Interviewer: The target is an HTH merR-type domain-containing protein from bacteria, possibly a single domain of it.

Target sequence: MSQEILYTVPQLSKELAITERTIRFYESKNLIKPKRVGSTRIFNYKDRARLLIILRAKKLGFSLKEIKTYLDLYEVEPSQKIQSKNALKAISHRLFQLEDQKKEINIIIKELKSLKKDIVKTLEHS

Starting nanobody, numbered sequentially along the chain: EVQLQASGGGLVQPGGSLRLSCAASGIIVSLYLMSWYRQAPGKQREVVATINFLGHTAYQDSVEGRFTISRDMAKNTVYLQMNSLKPEDTAVYFCNAMGDFFLLKEYWGQGTQVTVSS

Modelled complex:
């Protein structure tokens, strides 16, 4: 409450269910930039939030390149409005891809339902 | 709104088993980072198990191999299976949900008491 909450690599690893190697990998890709006190990495609330964004975006199917582009804009852009517009573009594109995939899946489902009906009809004659 | 209802606690003998359930409403558990925390009297609240957005899990060292976190998408519920229970596992257990992007809030369930004693 009084001061900035700080996290270590082991703490974040257990809280976010990611390996310490994964945290270091994201650091090596410049997706997060923790401060160092001696040899120890110290993460603040913003660093933890960036990790959460990375994990959520990977769940939604975004590439590391797309995630880095968003995170870089998030850091340098003083207005959340422009950050939101960039996020909206990426989300809209991903949504379009998913809707197109859904149409293809629905076609396959229709074909399988027809085949199932034919097989059931065949079994009724046996 | 968002509610996390934890249940399944109780009194059990050492070596026994319990399964905790966290039924969620107002969120979809697969889109949130879901964790179980516990707090013993006079102790700080500590993370016990976590399942992330990608389905990966992590455990506190003292419970690894004995506890298993899982989720059931159809029931929108997160479980903590606790086997080989020890007296030191005695605590109030809390379900936690954490989002990302513009959801900068944690949601906490009411605790469920687990007591391990002979």
């Amino acid at each position: 409450m009084s001061q900035e909450i700080l996290y270590t690599v082991p703490q974040l690893s257990k809280e976010l269910a990611i390996t310490e190697r994964t945290i270091r990998f994201y650091e090596s890709k410049n997706l997060i930039k923790p401060k160092r006190v001696g040899s120890t990495r110290i993460f603040n609330y913003k660093d933890r939030a960036r990790l959460l964004i990375i994990l959520r975006a990977k769940k939604l199917g975004f590439s590391l390149k797309e995630i880095k582009t968003y995170l870089d804009l998030y850091e340098v852009e003083p207005s959340q409005k422009i950050q939101s517009k960039n996020a909206l573009k990426a989300i809209s594109h991903r949504l379009f891809q998913l809707e197109d995939q859904k149409k293809e899946i629905n076609i396959i489902i229709k074909e399988l339902k027809s085949l199932k009906k034919d097989i059931v009809k065949t079994l009724e004659h046996s | 709104e968002v509610q996390l209802q934890a249940s399944g606690g109780g009194l059990v003998q050492p070596g026994g088993s319990l399964r905790l359930s966290c039924a969620a409403s107002g969120i979809i558990v697969s889109l949130y980072l879901m964790s179980w925390y516990r707090q013993a009297p006079g102790k700080q609240r500590e993370v016990v198990a976590t399942i992330n957005f990608l389905g990966h899990t992590a455990y506190q060292d003292s419970v690894e191999g004995r506890f298993t976190i899982s989720r059931d998408m159809a029931k929108n519920t997160v479980y903590l299976q606790m086997n080989s229970l020890k007296p030191e596992d005695t605590a109030v257990y809390f379900c936690n949900a954490m989002g990302d992007f513009f959801l900068l809030k944690e949601y906490w369930g009411q605790g469920t008491q687990v007591t391990v004693s002979s």

Designer: All structures and binding effects here are inferred by computation, not observed.

Interviewer: What happens with L33F in the binder's CDR1?

Designer: L33 rests against the target's L16. With phenylalanine, computed binding goes down sharply, and no reliable pose emerges. The ring may be too bulky for the space that leucine fills, so the starting design remains the template.

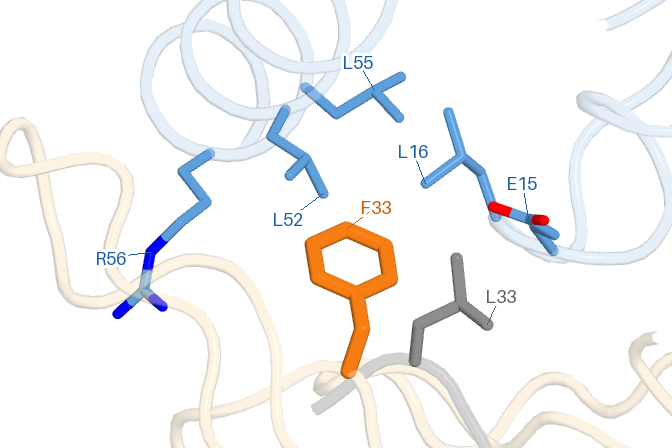
L33F near target E15, L16, L52, L55 and R56, with the old side chain gray, the new one orange and target residues blue. Here and below, any dashes link polar atoms that lie close in one sampled model; the discussion ignores those that don't recur across predictions.

Interviewer: And F102P in CDR3?

Designer: F102 only grazes target Y70. Predicted binding is essentially unchanged. The proline settles against Y70, and the binder's F101 gains Y70 while losing target A57. These shifts may offset each other, and the template stays.

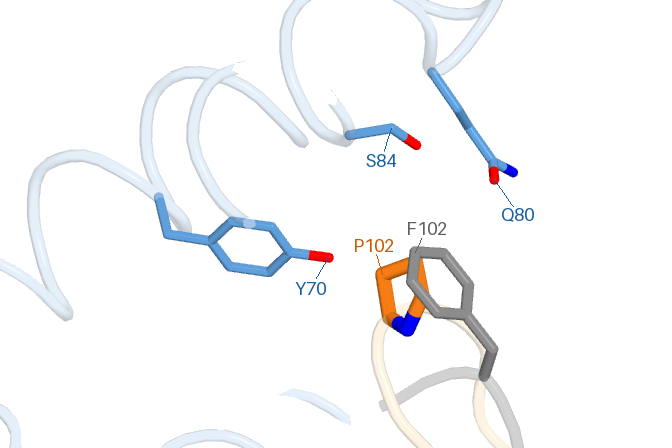
F102P with target Y70, Q80 and S84.

Interviewer: What about T50Y in CDR2?

Designer: T50 hydrogen-bonds to the backbone of target K14 and lies against E15, L16 and A17. The mutant is predicted to bind far worse and cannot be placed with confidence. Tyrosine keeps a hydroxyl, but at the end of a large ring that probably cannot fit so close to the target's backbone.

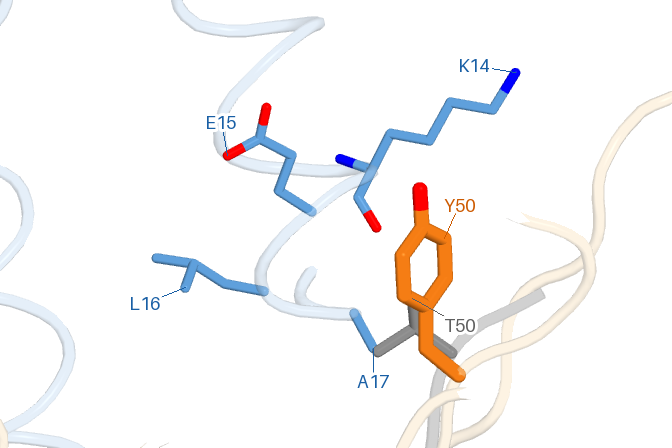
T50Y beside target K14, E15, L16 and A17.

Interviewer: How does A58I, also in CDR2, fare?

Designer: A58 touches target K14 and A17. The predicted effect is strongly negative, again without a dependable pose. A gap suited to a methyl group likely has no room for branched isoleucine. We keep alanine.

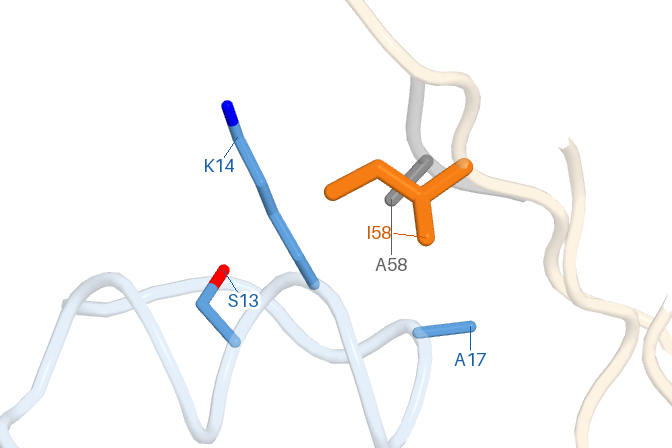
A58I beside target S13, K14 and A17.

Interviewer: What does L31E in CDR1 do?

Designer: L31 makes a backbone hydrogen bond to target R56 and leans on K59. This mutant is predicted to bind better and becomes the template. The R56 bond persists, while the contact with K59 goes. The binder's S30 gains a backbone hydrogen bond to K59, and its R71 no longer sits near that like charge. Glutamate could suit these basic surroundings, but no salt bridge appears, so the benefit may come from the local rearrangement.

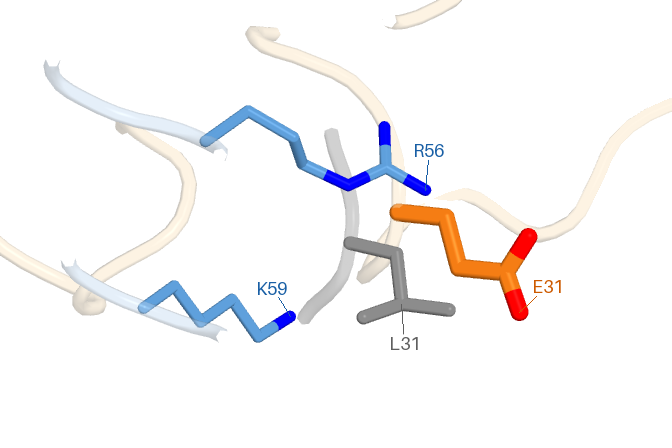
L31E with target R56 and K59.

Interviewer: And L103R in CDR3?

Designer: L103 lies against target Q80. Predicted binding is improved, so this mutation joins L31E in the template. The arginine has no consistent target contact in this mutant, and the contacts don't explain the gain.

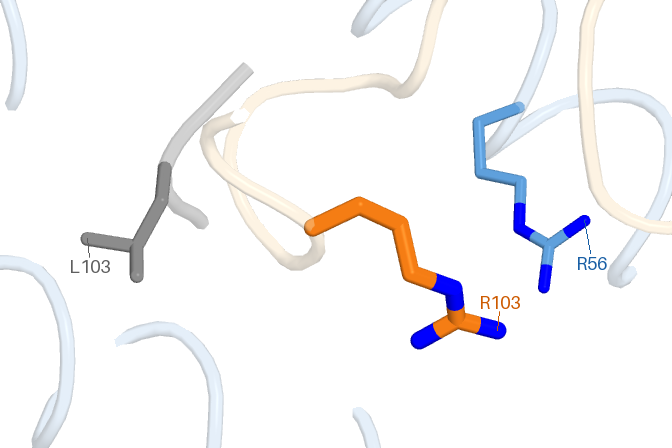
L103R with target R56, the old binder superimposed on the new pose.

Interviewer: Back at position 31, what about E31W?

Designer: E31 holds the backbone hydrogen bond to target R56. Tryptophan is predicted to be deleterious. It contacts target K59 and L60, but the R56 bond disappears. Accommodating the ring may shift the loop, costing more than the added contact returns. Glutamate stays.

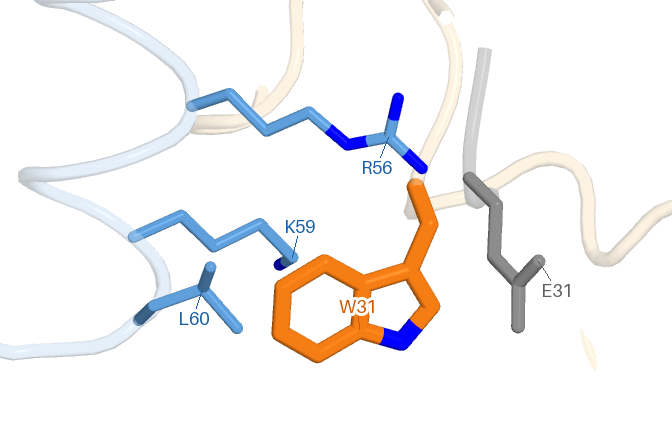
E31W with target R56, K59 and L60.

Interviewer: What comes of H56N+M98I+D100A+F102P?

Designer: In CDR2, H56 just brushes target A17. In CDR3, M98 and D100 both touch target L52, and in this template F102 lies against A87 and I91. Computed binding goes up, and all four mutations are carried forward.

N56 and I98 keep their predecessors' contacts. A100 reaches target I53 as well as L52, while P102 keeps A87, loses I91 and makes a backbone hydrogen bond to Y70. Removing a charge beside hydrophobic residues and stiffening the loop could both help, but no single mutation can take the credit. F102P alone was neutral on the starting design.

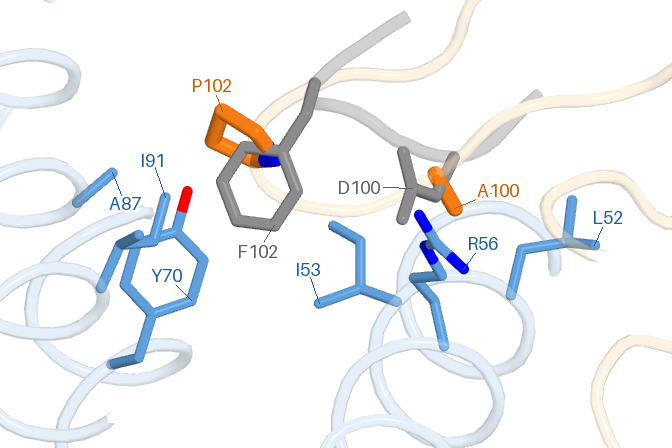
F102P and D100A with target L52, I53, R56, Y70, A87 and I91.

Interviewer: How about F53L in CDR2?

Designer: F53 nestles among target L52, L55, R56 and K59, with a backbone hydrogen bond to K59. The predicted effect is negative. Leucine retains only the R56 contact and that bond. The binder's L33 picks up target L52, but E31 loses its R56 bond, and F101 loses target L60 and F62. The larger ring seems to fill this site and steady the neighbouring loops, so we keep it.

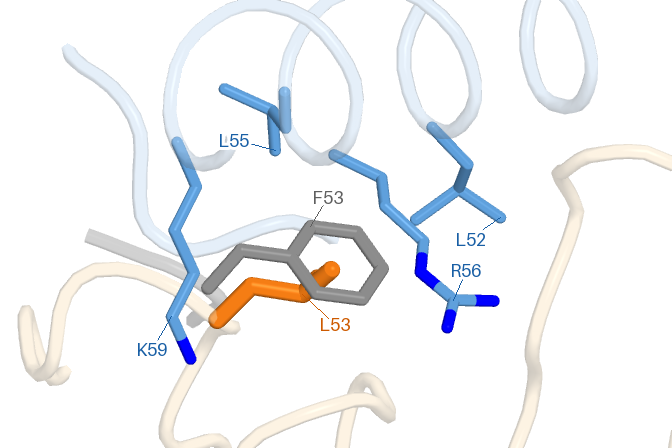
F53L among target L52, L55, R56 and K59.

Interviewer: And next door, N52Q?

Designer: The binder's N52 hydrogen-bonds to the backbone of target L16 and A17, and also rests on A17. With glutamine, predicted binding is reduced. The A17 contact survives, but both bonds vanish, and F53 loses its L52 contact and K59 bond. One extra methylene probably puts the same amide out of register. Asparagine stays.

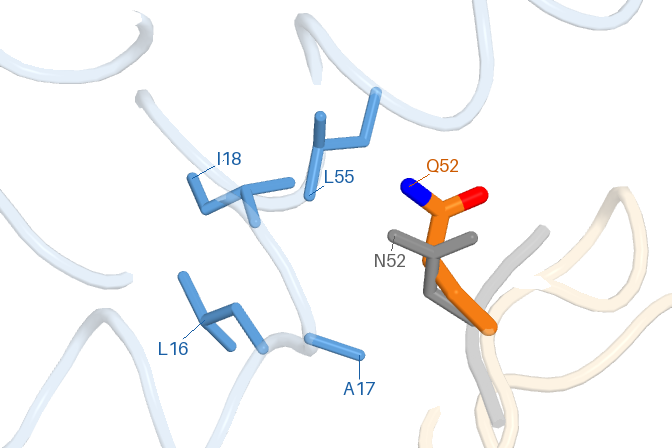
N52Q near target L16, A17, I18 and L55.

Interviewer: What does Y32M in CDR1 do?

Designer: Y32 has no persistent contact with the target. The mutation is predicted to be neutral. Methionine makes none either, which suggests this side chain contributes little to the interface. The template is unchanged.

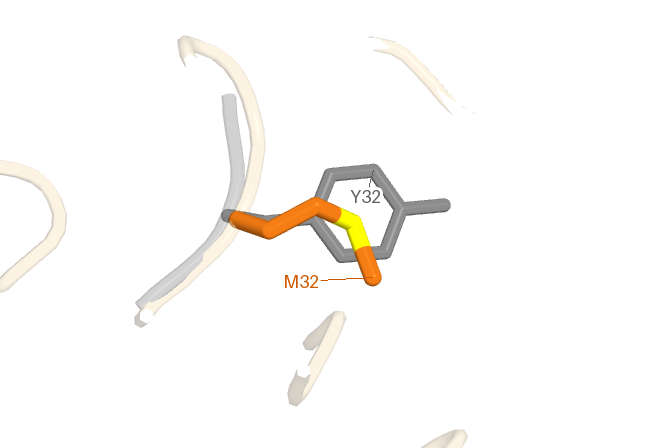
Y32M, with no target residue close enough to draw.

Interviewer: And E31G?

Designer: E31 still has its backbone hydrogen bond to target R56. Computed binding stays about level, so the template keeps glutamate. Glycine only skims R56, which implies that neither the charge nor that bond is essential. Since leucine and tryptophan both lean on K59 and both fare worse than glutamate, avoiding hydrophobic bulk may be what matters here.

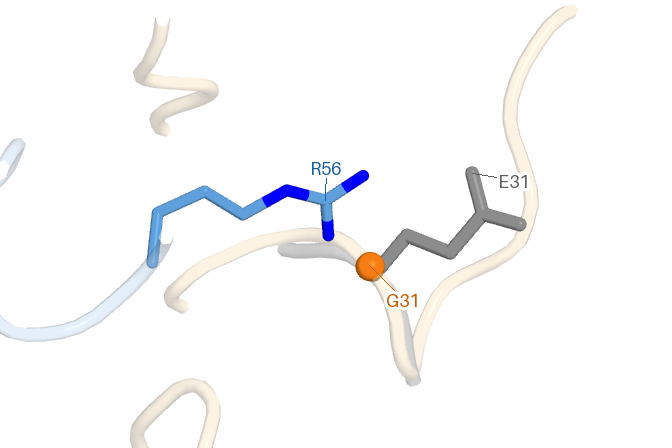
E31G with target R56.

Interviewer: What happens with L54D+F101L+P102V+L104P?

Designer: L54 in CDR2 lies along target K58 and K59. In CDR3, F101 touches target R56, L60, F62, Y70 and I91, P102 has its Y70 bond and A87 contact, and L104 meets target L52. The combination is predicted to bind worse and is not kept.

D54 scarcely reaches K59, despite the opposite charge. L101 retains only R56, and V102 keeps the Y70 bond but loses A87. P104 adds target A49 and I53, and R103 meets Y74, while F53 loses L52 and A100 loses I53. Lost hydrophobic packing, notably at 101, is a plausible cause, though these mutations cannot be separated.

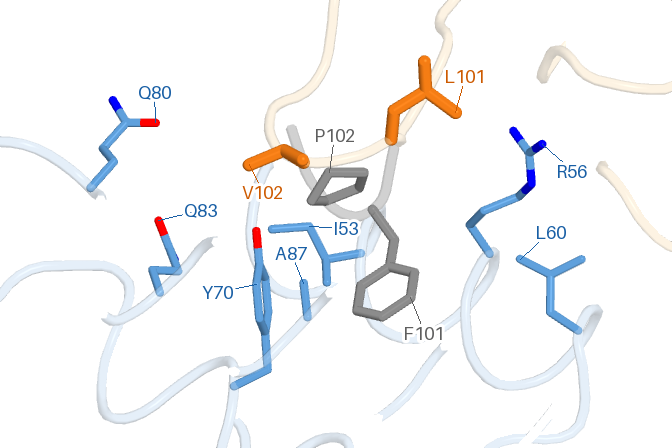
F101L and P102V with target I53, R56, L60, Y70, Q80, Q83 and A87.

Interviewer: What about N56M in CDR2?

Designer: N56 makes only glancing contact with target A17. Predicted binding is about the same, and the template stands. Methionine touches A17 just as lightly, so this looks like a tolerant position at the rim.

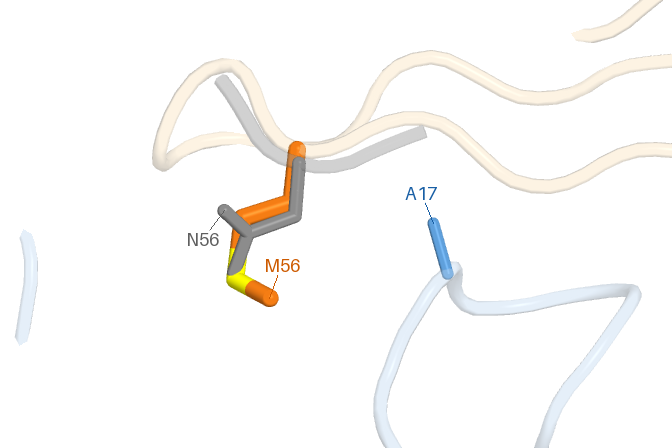
N56M with target A17.

Interviewer: And S30Y+E31Q+T50R+A100W?

Designer: In CDR1, S30 brushes target K59 and E31 bonds to R56. T50 in CDR2 now hydrogen-bonds to the backbone of target K14 and E15 while resting against E15, L16 and A17. A100 in CDR3 touches L52 and I53. Computed binding drops steeply, with no trustworthy pose, and the template stays. Three small side chains become large at once, so crowding is likely. T50R is a suspect, given the result with T50Y, but it isn't isolated.

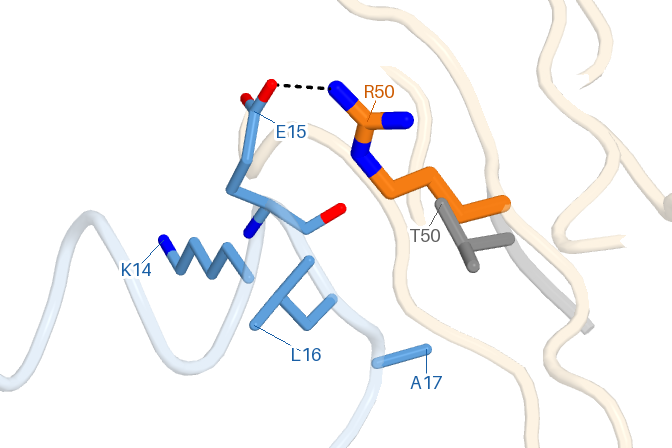
T50R beside target K14, E15, L16 and A17.

Interviewer: Which design comes out best overall?

Designer: The one carrying L31E+H56N+M98I+D100A+F102P+L103R. It is predicted to bind far better than the start, with moderate confidence in the modelled interface. In this complex, R103 does touch target Q80 and hydrogen-bonds to Q83.

Final sequence: EVQLQASGGGLVQPGGSLRLSCAASGIIVSEYLMSWYRQAPGKQREVVATINFLGNTAYQDSVEGRFTISRDMAKNTVYLQMNSLKPEDTAVYFCNAIGAFPRLKEYWGQGTQVTVSS

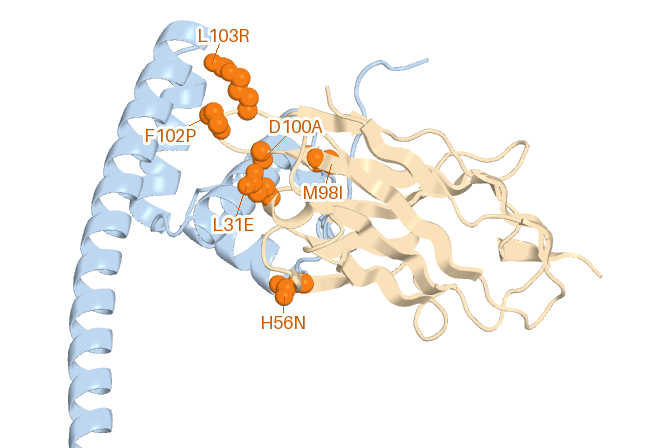
The final complex, with the target pale blue, the binder pale orange and side chains that differ from the start as orange spheres.

Interviewer: So what does this target want from a binder?

Designer: Along target K14 to A17, the predictions favor a close fit: short polar T50 and N52 to bond with the backbone, small A58, and leucine rather than phenylalanine at 33. The binder's Y59 backbone and a D61 salt bridge also hold K14, though neither position is varied.

On the face around target L52 to K59, they favor aromatic F53. The best design adds L54 and has F101 reaching toward target L60, F62, Y70 and I91, with nonpolar I98, A100, P102 and L104 nearby, although support for these comes only from combined mutations. Arginine is preferred to leucine at 103, glutamate or glycine suits 31, and 32 and 56 appear tolerant.

The changes to avoid, by these predictions, are larger side chains at binder positions 33, 50, 52 and 58, hydrophobic bulk at 31, and shrinking F53.